The target is an ABM domain-containing protein from the Terrabacteria group, possibly one domain of a longer chain: MLHVRFQRVRPDKVERLRAWMTELAGRADEVRETFAQEGVHAEKAWLIHTADGVVLAYALIVDDIDAAFAAHRASTLPIDHEHAAVMQEIDGGPLDVEQIWEMLAKE

The starting binder is a nanobody of 117 residues: QVQLQESGGGLVQAGGSLRLSCAASGSSVSDLDIGWYRQAPGKQRELVAVIAGKYIIYADSVKGRFTISRDNAKNTVYLQMDSLRPEDTAVYYCNAALDYKSGREYWGQGTQVTVSS

In silico complex, binder last:
């Protein structure tokens, strides 16, 4: 399944988030391990720069988002605890986002 | 703004039972991932149980003894704790998270559970 979400990034934490994503790229084996725990198959993230601030767009291909979330919350992997701490640090709040279309090519 | 209030803690003898409640306001519990955590003196906070949609996960140390459940009509999540042991003594915290890995989560103030031998 495709899951996409958006959140604001605190303006003074954008570079912290970039640094963390760079670090994750260097820890690919750990990332693959947590992906396996969560049933995540692909993940991509963007920073969207607007006049009103920076938005993180976060997309993943996942078996079940609720199961992935529960697995993340139960994880004992250090990378997952580090990621949770970074996301708490950088979170600038929600956006009012409306999904207006979705179609799957296969049943 | 989500707010959580725990209740139901107290003193109980080993082998006894308690039911903790986590009453939510500001959002429906059906829209939240709700977890129970506990922290004993001198230890790190640890996961006890999580309910996320239809999925439930328990820590190995409480499987078969604790049951997490959700009552949408009362906007409340429960932790039924049976066959309590002295090592279950801790402050129990309810935690709600809105979105997968967003960093947005809310904590209750905690409720003390003390299990005497």
């Amino acid at each position: 399944m495709l899951h996409v979400r958006f959140q604001r990034v605190r303006p003074d934490k954008v570079e912290r988030l970039r640094a963390w994503m760079t670090e994750l790229a260097g820890r690919a084996d750990e990332v693959r391990e947590t992906f396996a725990q969560e049933g995540v198959h692909a993940e991509k993230a963007w920073l969207i720069h607007t006049a009103d601030g920076v938005v993180l767009a976060y997309a993943l291909i996942v078996d079940d988002i609720d199961a992935a979330f529960a697995a993340h919350r139960a994880s004992t992997l250090p990378i997952d605890h580090e990621h949770a701490a970074v996301m708490q640090e950088i979170d600038g709040g929600p956006l009012d986002v409306e999904q207006i279309w979705e179609m799957l090519a296969k049943e | 703004q989500v707010q959580l209030q725990e209740s139901g803690g107290g003193l109980v003898q080993a082998g006894g039972s308690l039911r903790l409640s986590c009453a939510a306001s500001g959002s429906s519990v059906s829209d939240l991932d709700i977890g129970w955590y506990r922290q004993a003196p001198g230890k790190q906070r640890e996961l006890v149980a999580v309910i996320a949609g239809k999925y439930i996960i328990y820590a190995d140390s409480v499987k078969g003894r604790f049951t997490i459940s959700r009552d949408n009509a009362k906007n409340t999540v429960y932790l039924q704790m049976d066959s309590l042991r002295p090592e279950d003594t801790a402050v129990y915290y309810c935690n709600a998270a809105l979105d997968y890995k967003s960093g947005r989560e809310y904590w209750g103030q905690g409720t003390q559970v003390t299990v005497s031998s």

The site centres on a helical stretch of the target from Ile65 to Ala74, along with Glu38, the strand residues Arg5, Gln7 and Leu60, and the loop residues Asp64, Asp91 and Pro94. The nanobody meets it mainly through its CDR2 and CDR3 loops. Residues are numbered sequentially along each chain, not by an antibody scheme. All structures and outcomes here are computed, not measured, with each effect judged by comparing predicted interfaces.

## Position 57

What does I57K do to the starting design? It makes no clear difference to predicted binding. In CDR2, Ile57 rests against the target's Ala70 and Ala74. Lysine keeps only the Ala74 contact, and the binder's Tyr100 stops packing against the target's Glu38. The hydrocarbon part of lysine may stand in well enough for isoleucine. The starting design remains the current lead.

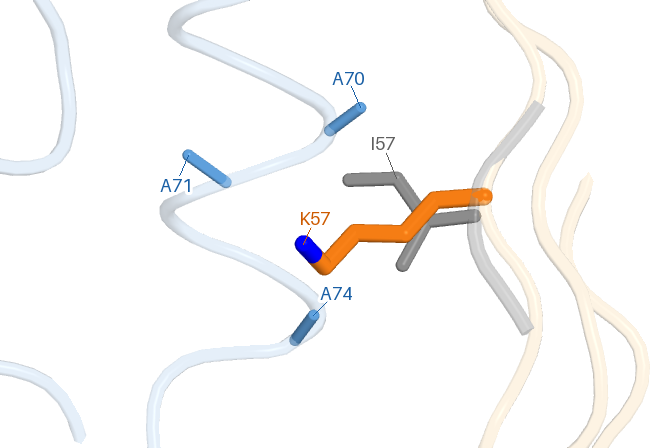
I57K beside Ala70, Ala71 and Ala74, with the old side chain in gray, the new one in orange and the target's residues in blue. Here and below, any dashes link polar atoms that lie close in one sampled model; only those that persist from model to model count as bonds in the text.

## Position 103

How does the candidate with G103R fare? It is a far poorer predicted binder and is dropped. Gly103 in CDR3 only grazes the target's Met87 and Gln88, and with arginine the complex cannot be modelled reliably. There may be no room for a side chain, or the loop may need a backbone shape that glycine adopts most easily.

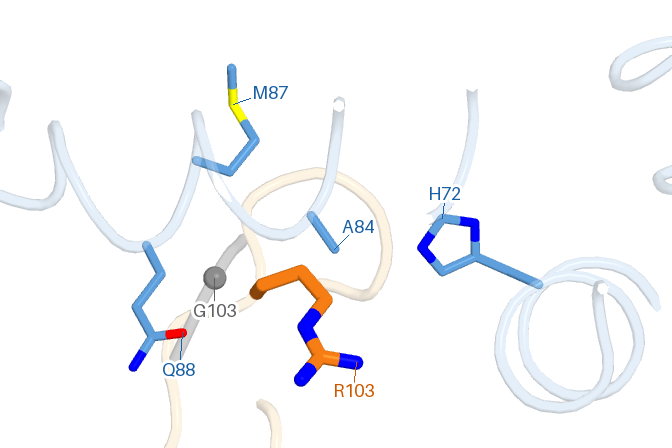
G103R with the target's His72, Ala84, Met87 and Gln88.

## Position 104

What follows from R104Y? A predicted loss, so arginine stays. Arg104 in CDR3 forms a salt bridge with the target's Asp91 and lies against Pro94. The tyrosine candidate has no dependable placement. An aromatic ring could in principle pack on proline, but it cannot supply a positive charge, which is probably what this acidic spot favors.

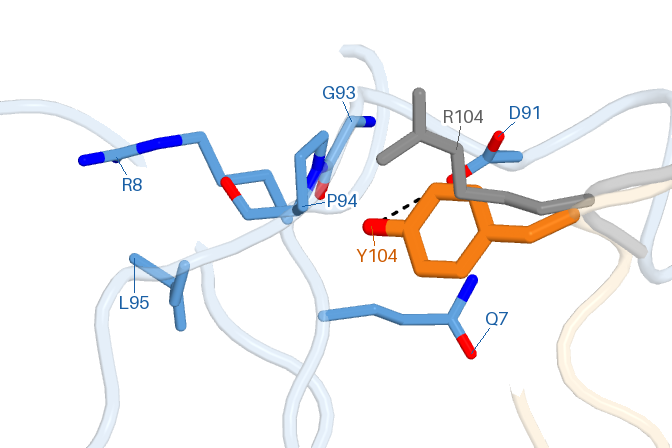
R104Y near the target's Gln7, Asp91, Gly93 and Pro94.

## Position 98

What is the effect of L98I? Predicted binding is essentially unchanged, and the current lead stands. Leucine and isoleucine at this CDR3 position both just brush the target's Phe69, so moving the branch point alters little at the interface.

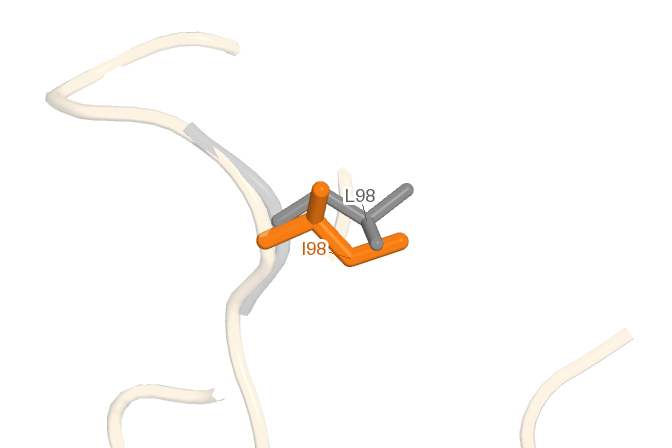
L98I, with no target residue close enough to be drawn.

## Positions 52, 57 and 103

What happens with A52V/I57N/G103L? The result is a large predicted loss, and none of the changes is kept. In the current lead, Ala52 lightly touches the target's Asp66 and Ala70, Ile57 covers Ala70 and Ala74, and Gly103 skims Met87 and Gln88. The candidate's own contacts are too uncertain to read. G103L is a natural suspect, given the result with arginine there, but the three changes are not separated.

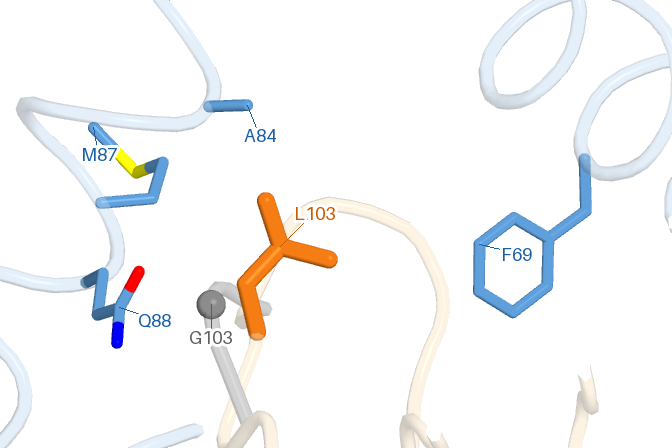
G103L with the target's Phe69, Ala84, Met87 and Gln88.

## Position 52

Where does A52T leave the design? About level with the current lead in predicted binding, so it is not adopted. Threonine reaches further from CDR2 than alanine and packs against the target's Asp66 and Phe69. There seems to be room for a slightly larger side chain, but filling it brings no evident benefit.

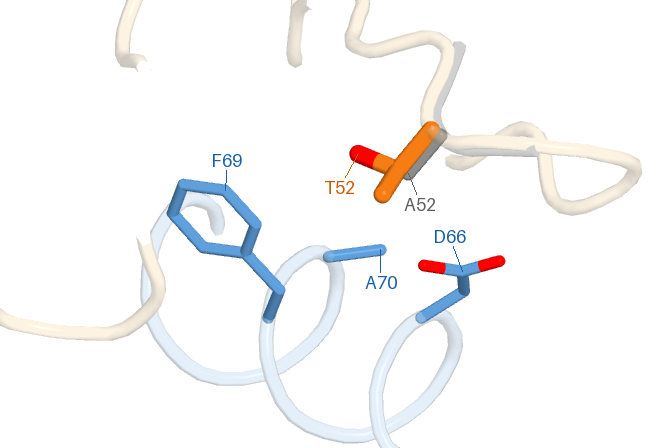
A52T beside the target's Asp66, Phe69 and Ala70.

## Position 95

How does N95W compare? This candidate is a poorer predicted binder and is set aside. Asn95, at the base of CDR3, hydrogen-bonds to the target's Arg73 through both side chain and backbone. With tryptophan, no trustworthy arrangement emerges. The bulky ring lacks asparagine's side-chain oxygen, a good acceptor for arginine, and may also crowd the spot.

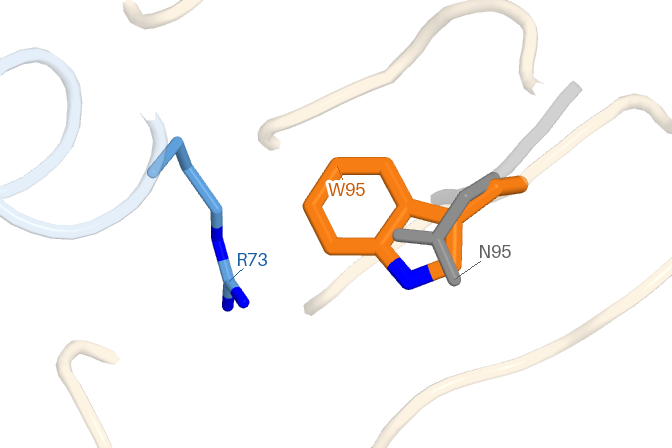
N95W and the target's Arg73.

## Position 52 again

What does A52V do alone? It yields neither a predicted gain nor a loss, and alanine stays. Valine packs against the target's Asp66, Phe69 and Ala70. Meanwhile the binder's Val50 loses touch with Ala70, Ile57 with Ala74, and Asn95 gives up its backbone hydrogen bond to Arg73. These shifts may cancel out. Valine by itself therefore does not account for the loss with A52V/I57N/G103L.

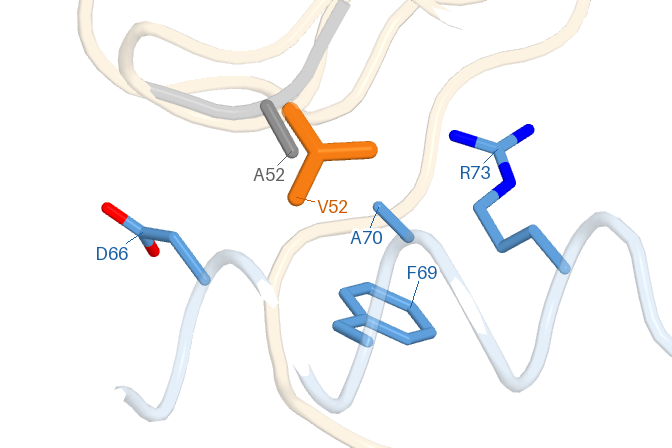
A52V among the target's Asp66, Phe69, Ala70 and Arg73.

## Positions 98, 100 and 102

What comes of L98I/Y100F/S102L? A predicted loss, which leaves the current lead in place. The binder's Tyr100 sits among the target's Tyr58, Leu60, Ile65, Ala68 and Phe69 and hydrogen-bonds to Glu38, while Ser102 makes a backbone hydrogen bond to Gln7. The candidate cannot be positioned with confidence. Since L98I alone is neutral, the likelier causes are the missing hydroxyl at 100, the bulkier leucine at 102, or both.

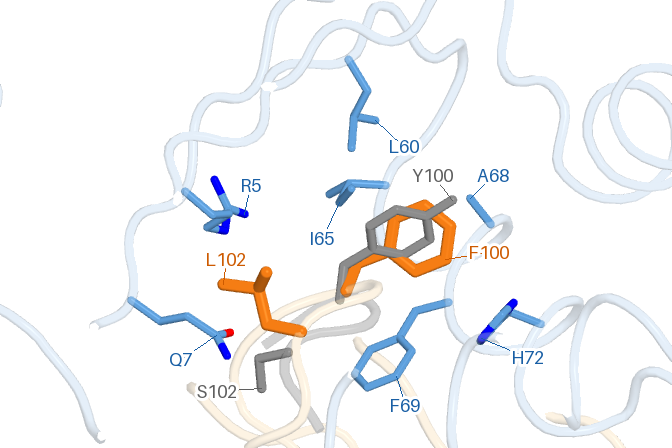
Y100F and S102L with the target's Arg5, Gln7, Leu60, Ile65, Ala68, Phe69 and His72.

## Positions 33, 57 and 100

How does D33S/I57K/Y100W turn out? It is a better predicted binder and becomes the current lead, with all three changes carried forward. Asp33 in CDR1 lies close to the target's Asp66, negative against negative. Serine removes that pairing, keeps the Phe69 contact, and both packs against and hydrogen-bonds to Arg73.

Lys57 covers Ala70 and Ala74, as isoleucine does. Trp100 occupies much the same hydrophobic pocket as tyrosine, gaining His72 but losing Tyr58 and the hydrogen bond to Glu38. The binder's Ala52 also settles onto Phe69 and Ala70, while Val50 leaves Ala70. Relief of charge repulsion is a plausible reason for the gain, though D33S is not tested alone.

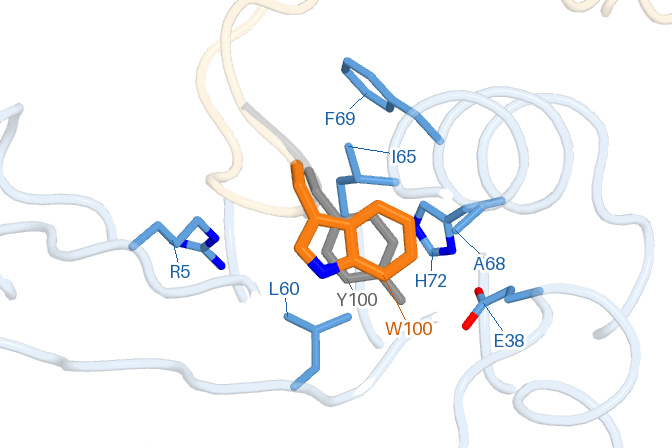
Y100W among the target's Arg5, Glu38, Leu60, Ile65, Ala68, Phe69 and His72.

## Positions 34, 100 and 101

What about I34W/W100G/K101I? Predicted binding falls sharply, and the candidate is discarded without a credible model of its complex. Glycine removes the ring that fills the pocket by the target's Leu60, Ile65 and Phe69. Isoleucine cannot reproduce Lys101's salt bridge to Glu38, and tryptophan adds bulk in CDR1, where Ile34 scarcely reaches Arg73. Any of these could contribute.

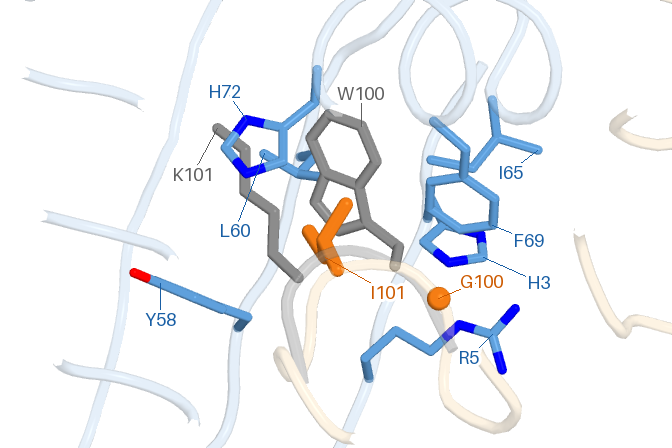
W100G and K101I with the target's Arg5, Tyr58, Leu60, Ile65, Phe69 and His72.

## Position 101

What does K101G bring? No appreciable predicted change, and the current lead keeps its lysine. Glycine gives up the salt bridge to the target's Glu38 and the packing on His72 and His83, but retains the backbone hydrogen bond to Arg5. The binder's Trp100 gains a hydrogen bond to the backbone of Ala68, which may compensate. The lysine side chain thus appears dispensable, so its removal is unlikely to explain the previous candidate's loss by itself.

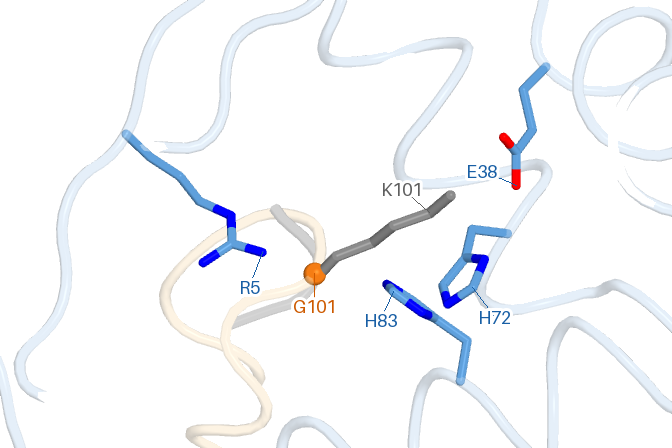
K101G near the target's Arg5, Glu38, His72 and His83.

## Position 98 again

How does L98V perform? It gives a predicted gain and becomes the current lead. By now Leu98 has no consistent contact with the target, and valine only brushes Phe69, so the contacts do not explain the result. The smaller, branched side chain might help set the shape of CDR3.

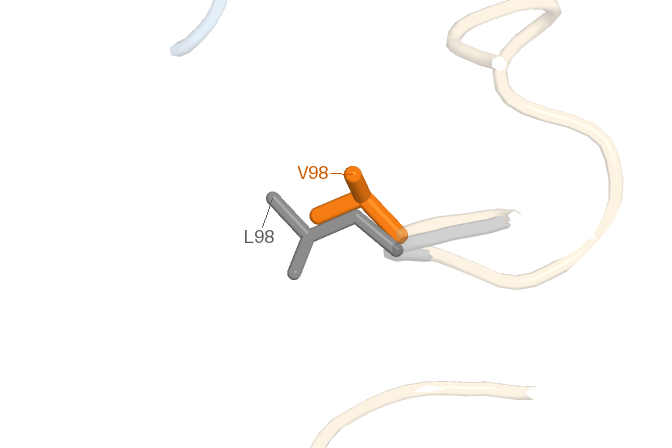
L98V, with no target residue near enough to appear.

## Position 97

What is the outcome of A97P? The candidate is a much poorer predicted binder, and alanine is retained. Ala97 in CDR3 nestles against the target's Phe69 and Arg73, whereas the proline version finds no reliable fit. Proline restricts the backbone and removes its amide hydrogen, which could distort the loop just ahead of the residues that reach the pocket.

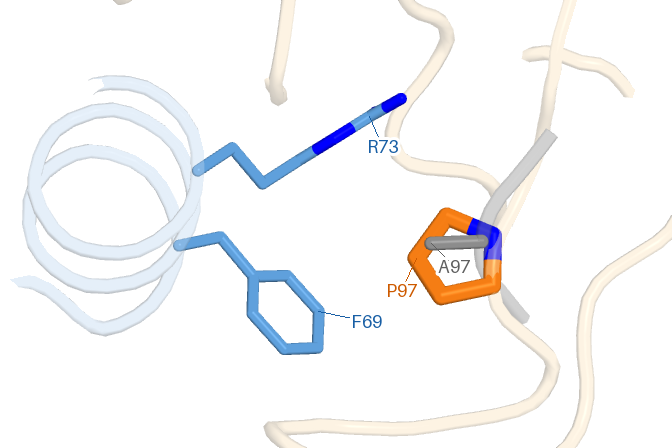
A97P beside the target's Phe69 and Arg73.

## Positions 54, 98 and 100

Where does K54G/V98I/W100Y land? Roughly even with the current lead in predicted binding, so it is not carried forward. Neither lysine nor glycine at 54 in CDR2 holds a contact with the target, and isoleucine at 98 skims Phe69 as valine does. Tyr100 trades the His72 contact for a hydrogen bond to Glu38, and the binder's Glu105 gains one to Gln88. The level result could hide opposing effects.

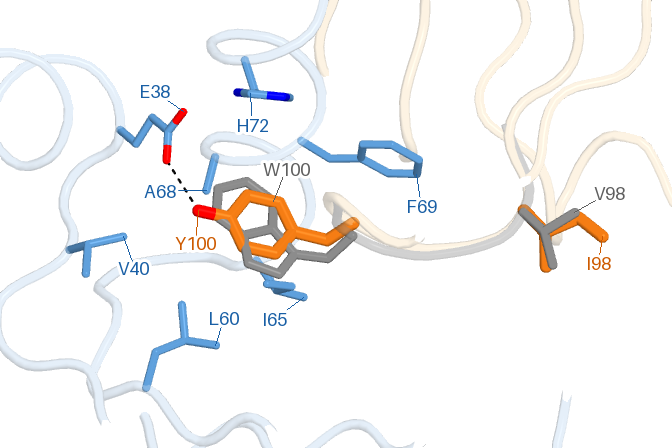
W100Y and V98I with the target's Glu38, Val40, Leu60, Ile65, Ala68, Phe69 and His72.

## Position 100

What does W100Y do on its own? It produces a predicted gain and becomes the current lead. Tyrosine keeps the backbone hydrogen bond to the target's Arg5 and the packing on Glu38, Leu60, Ile65, Ala68 and Phe69. It loses His72, and the binder's Ser33 stops packing on Arg73, but the hydrogen bond to Glu38 returns. Tyrosine probably suits this hydrophobic pocket because it also offers a hydroxyl to the acidic residue lining it.

By inference, K54G and V98I together offset this benefit in the previous candidate, and the earlier gain from D33S/I57K/Y100W owes little to tryptophan.

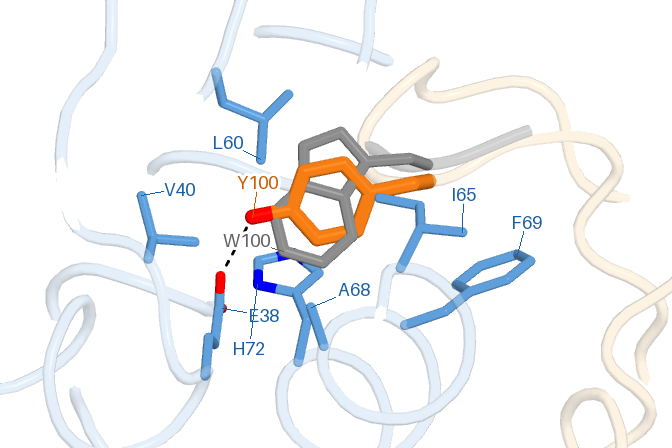
W100Y among the target's Glu38, Val40, Leu60, Ile65, Ala68, Phe69 and His72.

## What this target wants

The best design carries D33S/I57K/L98V and is a far better predicted binder than the start, with a confidently modelled interface: QVQLQESGGGLVQAGGSLRLSCAASGSSVSDLSIGWYRQAPGKQRELVAVIAGKYIKYADSVKGRFTISRDNAKNTVYLQMDSLRPEDTAVYYCNAAVDYKSGREYWGQGTQVTVSS

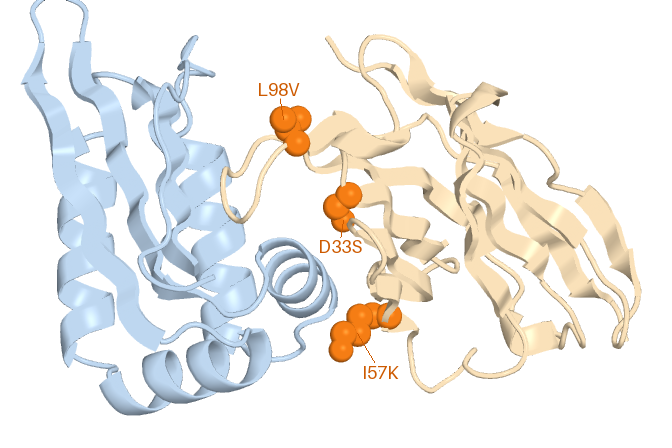
The whole final complex, with the target in pale blue, the binder in pale orange and the side chains that differ from the start as orange spheres.

The predictions favor tyrosine at binder position 100, with its ring against the target's Leu60, Ile65, Ala68 and Phe69 and its hydroxyl available to Glu38. Around the target's Arg73, they favor small or polar residues: Ser33, Asn95 and Ala97. A neutral residue at 33 also avoids facing Asp66 with a like charge, although that benefit is inferred from a combined change.

Further along CDR3, the modelled interface relies on a positive Arg104 opposite Asp91 and on glycine at 103, with backbone hydrogen bonds from residues 100 to 102 to the target's Arg5 and Gln7. Valine is preferred to leucine at 98 for reasons the contacts do not reveal. Tyr55 meets Asp64, Asp66 and Ala67, and the framework's Leu47 meets Ala74, but neither is varied.

Positions 52, 57 and 101 tolerate the single changes tried, so extra contacts there need not improve predicted binding. The predictions argue against a large side chain at 103, proline at 97, tryptophan at 95 and tyrosine in place of the charge at 104. Both combinations that put phenylalanine or glycine at 100 also bring predicted losses.